The binder covers a mostly helical patch on the cell division protein Fic from Xenorhabdus: one face of a helix, the end of the next helix, and the loop that follows. It is an antibody Fv, and its residues are labelled VH or VL and numbered sequentially along each chain. Every structure and outcome here is predicted, with no input from binding measurements.

Target sequence: MSVEMSVQMSEENSQPLNATSQKILSLIANQPSITISQLADDLSVNPRTIERNIKVLQENGLLIQVGAKKGGYWRIR

Starting design: VH: QVQLVQSGAEVKKPGASVKVSCKAFGYTFTDSNIHWVRQAPGQGLEWVGWISPDSGKTRYAQKFQGRVTMTRDTSISTAYMELSRLRSDDTAVYYCARAGGPDKPGSYSWGQGTMVTVSS VL: DIQMTQSPSSVSASVGDRVTIACQASQYIPNFLNWYQQRPGKAPQLLIYAASKLKSGVPSRFSGSGSGTDFTLTINSLQPEDFATYYCQQNLITLWTFGGGTKLEIK

A model of the two together, with the target as the first chain:
């Protein structure tokens, strides 16, 4: 299965990133220690969807994880 | 055309329960969460919670935790909200509403509302 | 939770007037902000989504602006059918929160 390297923009969103990625960044900006589980609950999506969007954000240099997966935090670049 | 049709008005005594239904038409019922929002007479809009029709997962506003139960029957595209231990300040119009996912931000539909009156 | 503060709570205006309604979020919500119109006895109806995008069929005299935490609904050249209550609503998170509403009354 090939890795999708691009983020598809939604016309309804008019943002450079899709709406889910923008929401993730906004929630992280408000709470850098927010977990994937908390993000999934807040956005009412499967945690796997959060993971896929975070992976794209990290690959594009917009987000890094600092510290361990449990107990760490996110930094927006 | 998307439409949400709610059950009829209810009159209840304090301490009773009420179950309001919301039948969905014109879209794939499992694709969107159903939200419940209430409005007391002359007051603003108050979010009660949501249900995911796909998984049955729910989230409730803290104020209603322990008194509200949201369910659905996917075979008839219907969502339900049950509010128990009713009191007079639960008198309100209860709306169901559907929001499309993040990729459809303008896709909002509201039911016509169900008046629930709680009086002695 | 994300609190939405809406002002004014009411405004009295005449047909043809320009009215501006403000909404402020307690935290950053980029453009995840809706505006609704509600007539007495009716369900709310979406006017504007994504802070500034008009729902299909909404007259162009309605406009939305702002991003982040401060948002504005503007109604240019008021018509008789515009006298209603208006609500802002954040949809950054699925725990929806609404402004307290602005009742627009005819002068």
């Amino acid at each position: 299965m090939s890795v999708e390297m691009s983020v598809q923009m939604s016309e309804e969103n008019s943002q450079p990133l899709n709406a889910t990625s923008q929401k993730i960044l906004s929630l992280i900006a408000n709470q850098p220690s927010i977990t994937i589980s908390q993000l999934a609950d807040d956005l009412s999506v499967n945690p796997r969807t959060i993971e896929r969007n975070i992976k794209v954000l990290q690959e594009n240099g917009l987000l890094i994880q600092v510290g361990a997966k449990k107990g760490g935090y996110w930094r927006i670049r | 055309q998307v439409q949400l049709v709610q059950s009829g008005a209810e009159v209840k005594k304090p301490g009773a329960s009420v179950k309001v239904s919301c039948k969905a038409f014109g879209y794939t019922f499992t694709d969107s969460n159903i939200h419940w929002v209430r409005q007391a007479p002359g007051q603003g809009l108050e979010w009660v919670g949501w249900i995911s029709p796909d998984s049955g997962k729910t989230r409730y506003a803290q104020k209603f935790q322990g008194r509200v139960t949201m369910t659905r029957d996917t075979s008839i595209s219907t969502a339900y909200m049950e509010l128990s231990r009713l009191r007079s300040d639960d008198t309100a119009v209860y709306y169901c509403a559907r929001a499309g996912g993040p990729d459809k931000p303008g896709s909002y539909s509201w039911g016509q509302g169900t008046m629930v009156t709680v009086s002695s | 939770d994300i609190q939405m503060t809406q002002s004014p709570s009411s405004v009295s205006a005449s047909v043809g007037d320009r009215v501006t309604i403000a909404c402020q979020a307690s935290q950053y919500i980029p453009n995840f902000l809706n505006w609704y119109q509600q007539r007495p006895g009716k369900a709310p109806q979406l006017l504007i989504y994504a802070a500034s995008k008009l729902k299909s069929g909404v007259p162009s005299r309605f406009s939305g602006s702002g991003s982040g935490t401060d948002f504005t609904l503007t109604i240019n050249s008021l018509q008789p059918e515009d006298f209603a209550t208006y609500y802002c609503q954040q949809n950054l998170i699925t725990l929806w929160t609404f402004g307290g509403g602005t009742k627009l009354e005819i002068k």

At the start, VL lies along the helix face. Its CDR-L1 meets target Gln22, Lys23, Ser26 and Asn30, while CDR-L3 reaches from target Lys23 and Leu27 across to Asp42, Leu43 and Ser44. VH Asn33 and Trp50 converge on target Ser44, and VH Lys57 and Arg59 form salt bridges with target Asp41 and Asp42, respectively. Each variant is built from, and compared with, the best design so far, which we call the working design.

## VL T94L

VL Thr94, in CDR-L3, pairs its backbone with that of target Asp42, adds a side-chain hydrogen bond to the same backbone, and rests against target Leu43 and Ser44. Looking at T94L, the predicted binding verdict is unfavorable, so threonine stays. The variant has no reliable pose to inspect, but leucine may reach too far for a site where the main chains run so close.

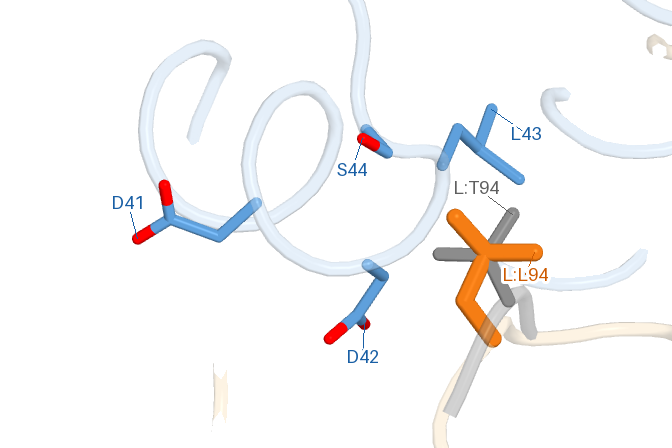
VL T94L beside target Asp41, Asp42, Leu43 and Ser44, with the old side chain in gray, the new one in orange and the target residues in blue. Here and below, any dashes link polar atoms that lie close in one sampled model; the description keeps to bonds found in a majority of the models.

## VL K53Y

VL Lys53 sits in CDR-L2 and has no lasting contact with the target. Modelled binding after K53Y moves neither up nor down relative to the working design, and the edit is set aside. Tyrosine finds no partner either, which suggests that the position lies outside the footprint.

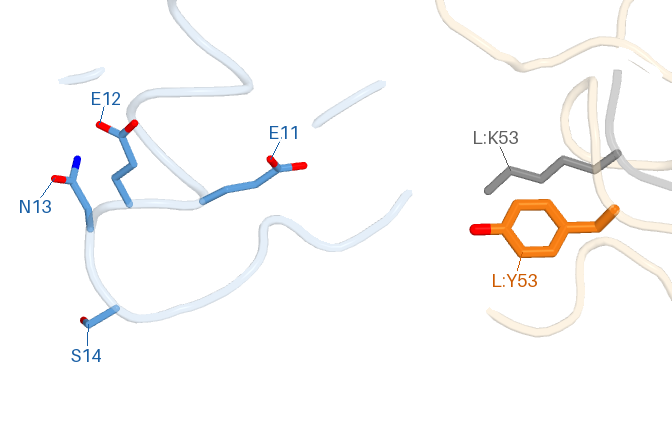
VL K53Y, shown with target Glu11, Glu12, Asn13 and Ser14.

## VL K53S

The same unengaged VL lysine now becomes a small polar residue. In predicted binding, the K53S variant is essentially unchanged, and lysine remains. Serine also stays clear of the target. Elsewhere, the backbone hydrogen bond between VL Tyr28 and target Asn30 drops out, at no evident cost.

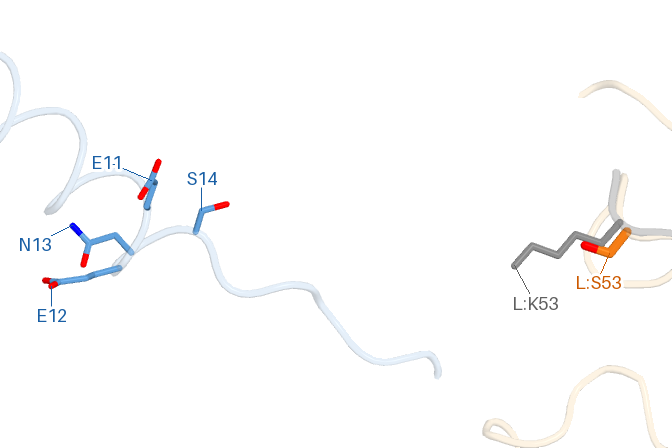
VL K53S, with the target stretch from Glu11 to Ser14.

## VH P105Q

VH Pro105 belongs to CDR-H3 and makes no consistent contact. Relative to the working design, P105Q is expected to give an equivalent binder, so it is not carried forward. Glutamine only grazes target Ala19, probably too lightly to matter.

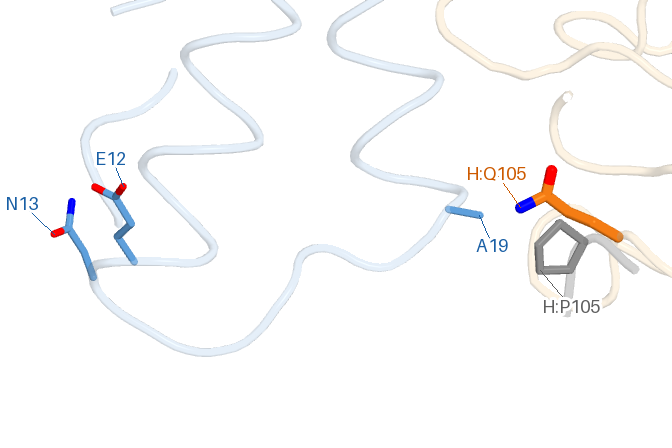
VH P105Q, shown with target Glu12, Asn13 and Ala19.

## VL F32V

In CDR-L1, VL Phe32 lies against target Gln22 and Lys23. The computed affinity with F32V trails that of the working design by a wide margin, and phenylalanine is retained. No dependable pose emerges. Glutamine and lysine both have methylene groups that a flat ring can cover, and valine is probably too short to do that job.

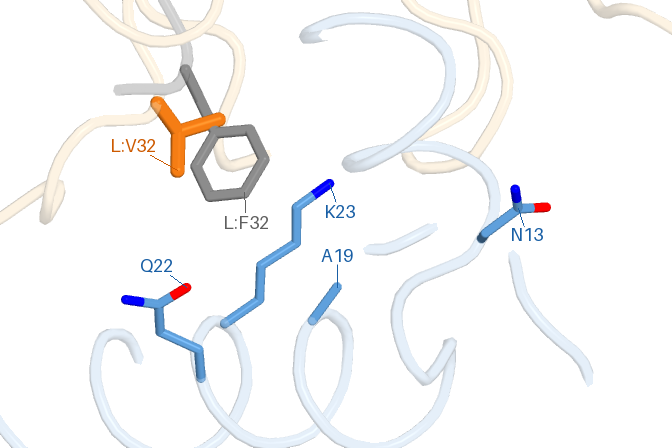
VL F32V, with target Asn13, Ala19, Gln22 and Lys23.

## VL F32W

This edit enlarges the VL Phe32 ring that covers target Gln22 and Lys23. Against the target, the F32W variant is predicted to perform on par with the working design, which stays as it is. Tryptophan keeps the contact with target Lys23 and trades Gln22 for Ala19. Either aromatic surface seems to serve, with no reward for the extra size.

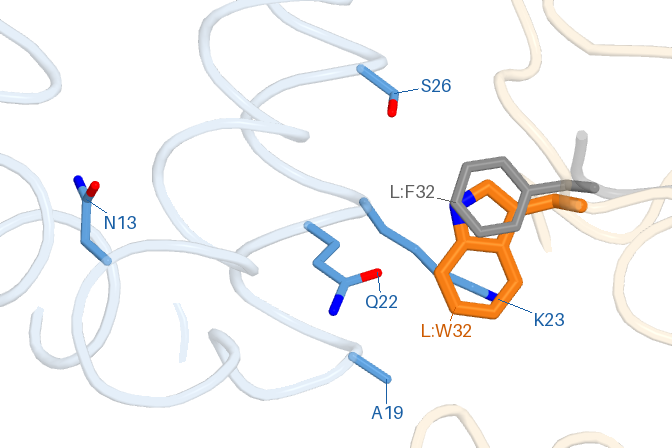
VL F32W, with target Asn13, Ala19, Gln22, Lys23 and Ser26.

## VL T94V

Valine puts a methyl in place of the VL Thr94 hydroxyl that bonds to the target Asp42 backbone. For T94V, the computed binding verdict is neutral, and the edit is not kept. The main-chain hydrogen bond survives, and valine nestles against target Asp42, Leu43 and Ser44. Set beside leucine, this suggests that a compact, branched shape matters more than the hydroxyl.

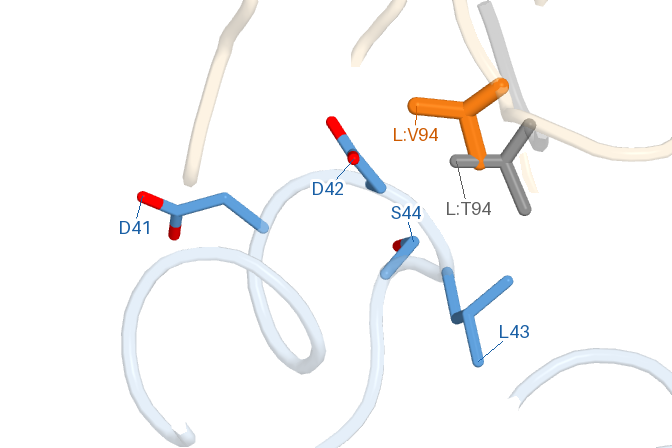
VL T94V beside the target segment from Asp41 to Ser44.

## VL I93Y

VL Ile93, in CDR-L3, touches both target Leu27 and Asp42, spanning the two helices. After I93Y, modelled binding falls far below that of the working design, so the edit is dropped. The variant cannot be placed with confidence. A plausible reading is that a long, rigid ring does not fit where these helices meet.

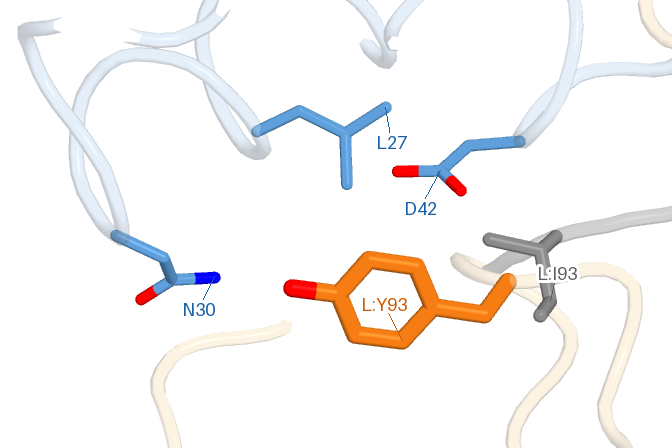
VL I93Y, with target Leu27, Asn30 and Asp42.

## VH D103L

VH Asp103, in CDR-H3, has no steady partner on the target in the working design. Predicted binding is impaired in the D103L variant, and aspartate stays. The pose becomes uncertain, and the contacts do not explain the loss. An effect on the loop's conformation or charge is possible.

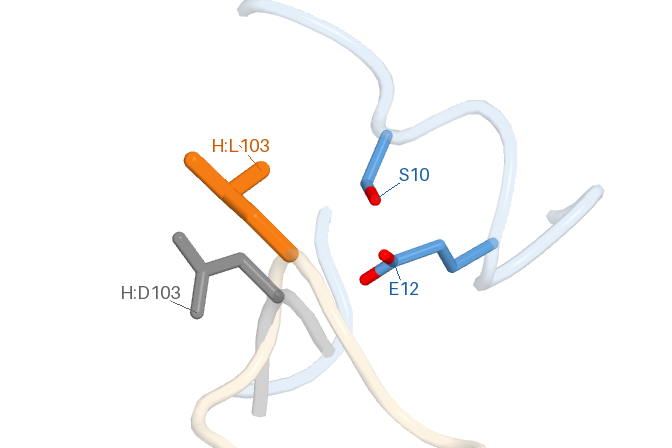
VH D103L, with the variant laid onto the earlier design's pose and target Ser10 and Glu12 drawn.

## VL F32T

Here a small polar side chain replaces the VL Phe32 ring over target Gln22 and Lys23. Relative to the working design, F32T is predicted to make a much poorer binder, and it is discarded. There is no trustworthy pose. Since valine and threonine fare alike despite their different polarity, loss of the ring is the likely common cause.

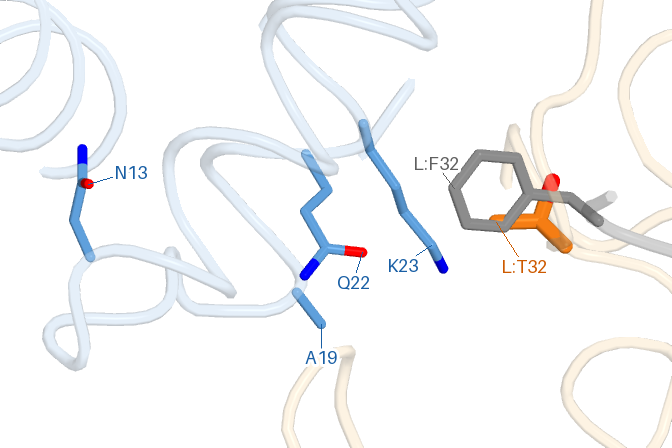
VL F32T, shown with target Asn13, Ala19, Gln22 and Lys23.

## VL N91D

VL Asn91, in CDR-L3, makes a backbone hydrogen bond to target Lys23. The predicted affinity conferred by N91D exceeds that of the working design, and this variant takes its place. Aspartate makes the same bond, so the contacts alone do not account for the gain. It may come from setting a negative charge near the lysine with almost no change in shape.

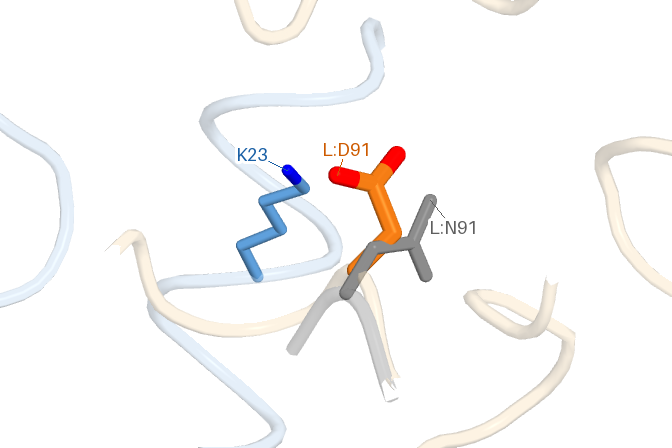
VL N91D beside target Lys23.

## VL P30N

VL Pro30, in CDR-L1, rests against target Ser26. The P30N variant is computed to bind better than the working design, and the edit is carried forward with VL N91D. Asparagine now forms a hydrogen bond to that serine. The likely benefit is that a hydroxyl on the helix face gains a polar partner, something the proline ring cannot supply.

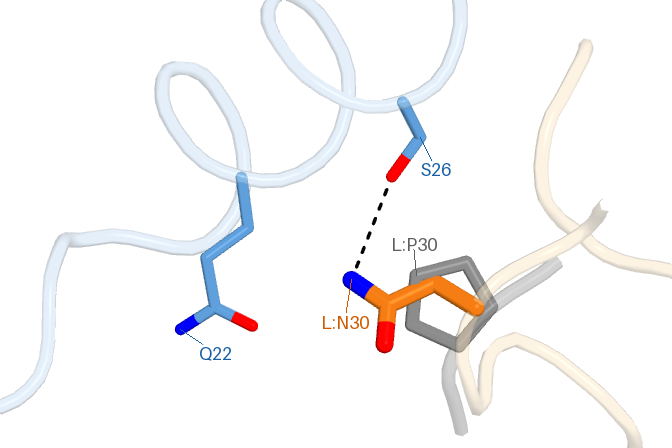
VL P30N, with target Gln22 and Ser26.

## VH S52R

VH Ser52, in CDR-H2, makes no persistent contact with the target. Looking at S52R, the modelled binding verdict is favorable, and it joins the two VL edits in the working design. Arginine lies against target Ser44 and Val45. Its length probably lets it bridge a gap to this loop that serine leaves open; no salt bridge appears.

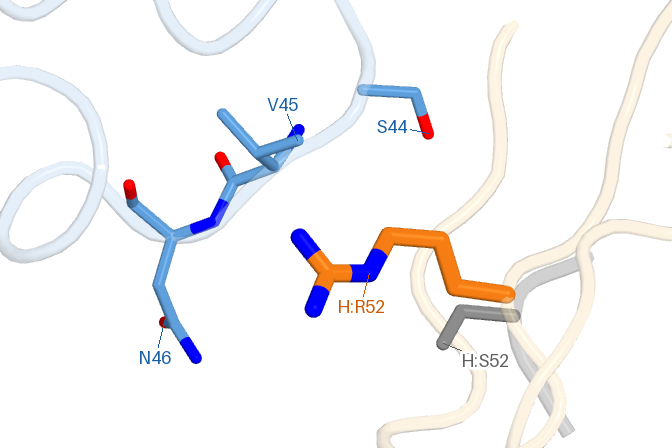
VH S52R beside target Ser44, Val45 and Asn46.

## VH P102R

In the current working design, VH Pro102 of CDR-H3 leans on target Lys23 and Val45. Predicted binding after P102R shows no clear move either way, so proline stays. Arginine holds no steady contact. Why giving up the proline's packing costs so little is not evident from the contacts.

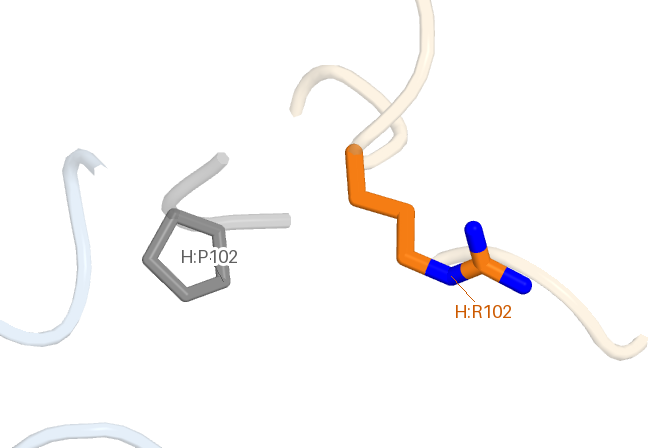
VH P102R, with the old binder laid onto the new pose and no target residue near enough to draw.

## VL T94I

We return to VL Thr94, which bonds to the target Asp42 backbone and touches target Leu43 and Ser44. In computed binding, the T94I variant is impaired, and threonine is kept. Isoleucine preserves the main-chain bond and the Ser44 contact but loses Leu43, while VH Arg52 comes away from target Ser44. Valine also lacks the hydroxyl and is tolerated, so extra bulk is the likelier problem, as with leucine.

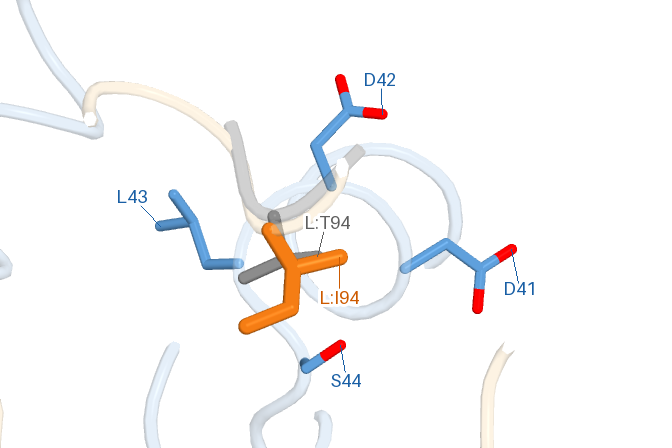
VL T94I, with target Asp41, Asp42, Leu43 and Ser44.

## VL F32A

This edit cuts VL Phe32, the partner of target Gln22 and Lys23, back to a methyl group. F32A is expected to make a poorer binder than the working design and is not adopted. Alanine keeps no stable hold on the target, again pointing to a need for the ring. The penalty is milder than with valine or threonine, but the working design has changed since those variants, so alanine need not be the better substitute.

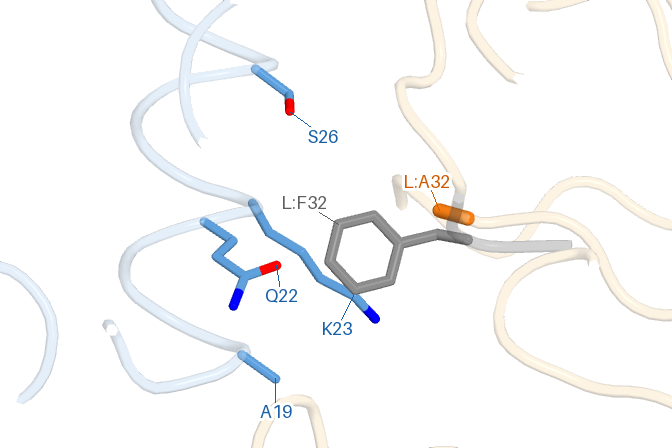
VL F32A, with target Ala19, Gln22, Lys23 and Ser26.

## VL I93T

VL Ile93, lying against target Leu27 and Asp42, becomes smaller and more polar. The modelled affinity with I93T exceeds that of the working design, and the edit is kept. Threonine still touches target Asp42 but gives up Leu27. Elsewhere, VH Asp103 gains packing against target Asn18 and a hydrogen bond to the Ala19 backbone, while VH Arg52 loses its packing against target Ser44. A smaller residue may let the Fv settle differently and bring CDR-H3 closer, which would also fit the poor result with tyrosine.

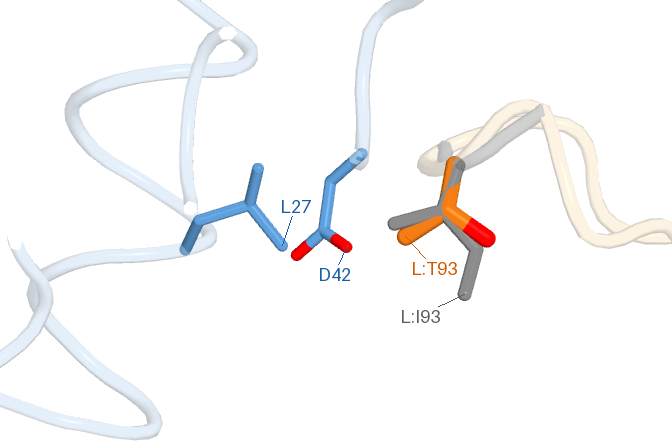
VL I93T beside target Leu27 and Asp42.

## The final design

The best design overall combines VL P30N/N91D/I93T with VH S52R. It is predicted to bind far better than the start, and its interface is modelled with confidence.

Final design: VH: QVQLVQSGAEVKKPGASVKVSCKAFGYTFTDSNIHWVRQAPGQGLEWVGWIRPDSGKTRYAQKFQGRVTMTRDTSISTAYMELSRLRSDDTAVYYCARAGGPDKPGSYSWGQGTMVTVSS VL: DIQMTQSPSSVSASVGDRVTIACQASQYINNFLNWYQQRPGKAPQLLIYAASKLKSGVPSRFSGSGSGTDFTLTINSLQPEDFATYYCQQDLTTLWTFGGGTKLEIK

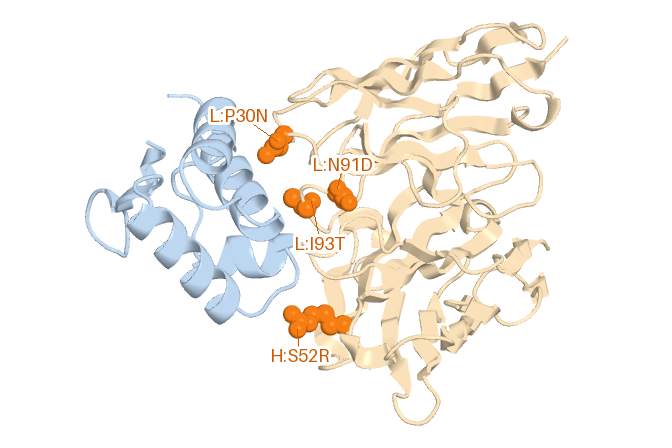
The whole final complex, with the target in pale blue, the binder in pale orange and the side chains that differ from the start as orange spheres.

In this model, VH Arg52 and Arg59 form hydrogen bonds to the backbones of target Ser44 and Asp41, respectively. VH Pro102 and Asp103 both engage target Thr20, and VL Tyr28 extends the footprint to target Val3 and Glu4.

## What this target wants

Along the helix face, the predictions favor an aromatic ring at VL 32 over target Lys23, an aspartate at VL 91 near the same lysine, and an asparagine at VL 30 to bond with target Ser26. VL Leu92 also packs here, though it is never varied.

Around target Asp42 to Val45, they favor compact, branched residues in CDR-L3: threonine at VL 93, and threonine or valine at VL 94, with its main-chain bond to Asp42 intact. At VH 52 they favor the reach of arginine. VH Asn33, Trp50, Lys57 and Arg59 complete this side of the interface, but their preferences are untested.

The edits tried at VL 53, VH 102 and VH 105 offer no predicted gain. The predictions argue against a small residue at VL 32, a bulky ring at VL 93, leucine or isoleucine at VL 94, and leucine in place of VH Asp103.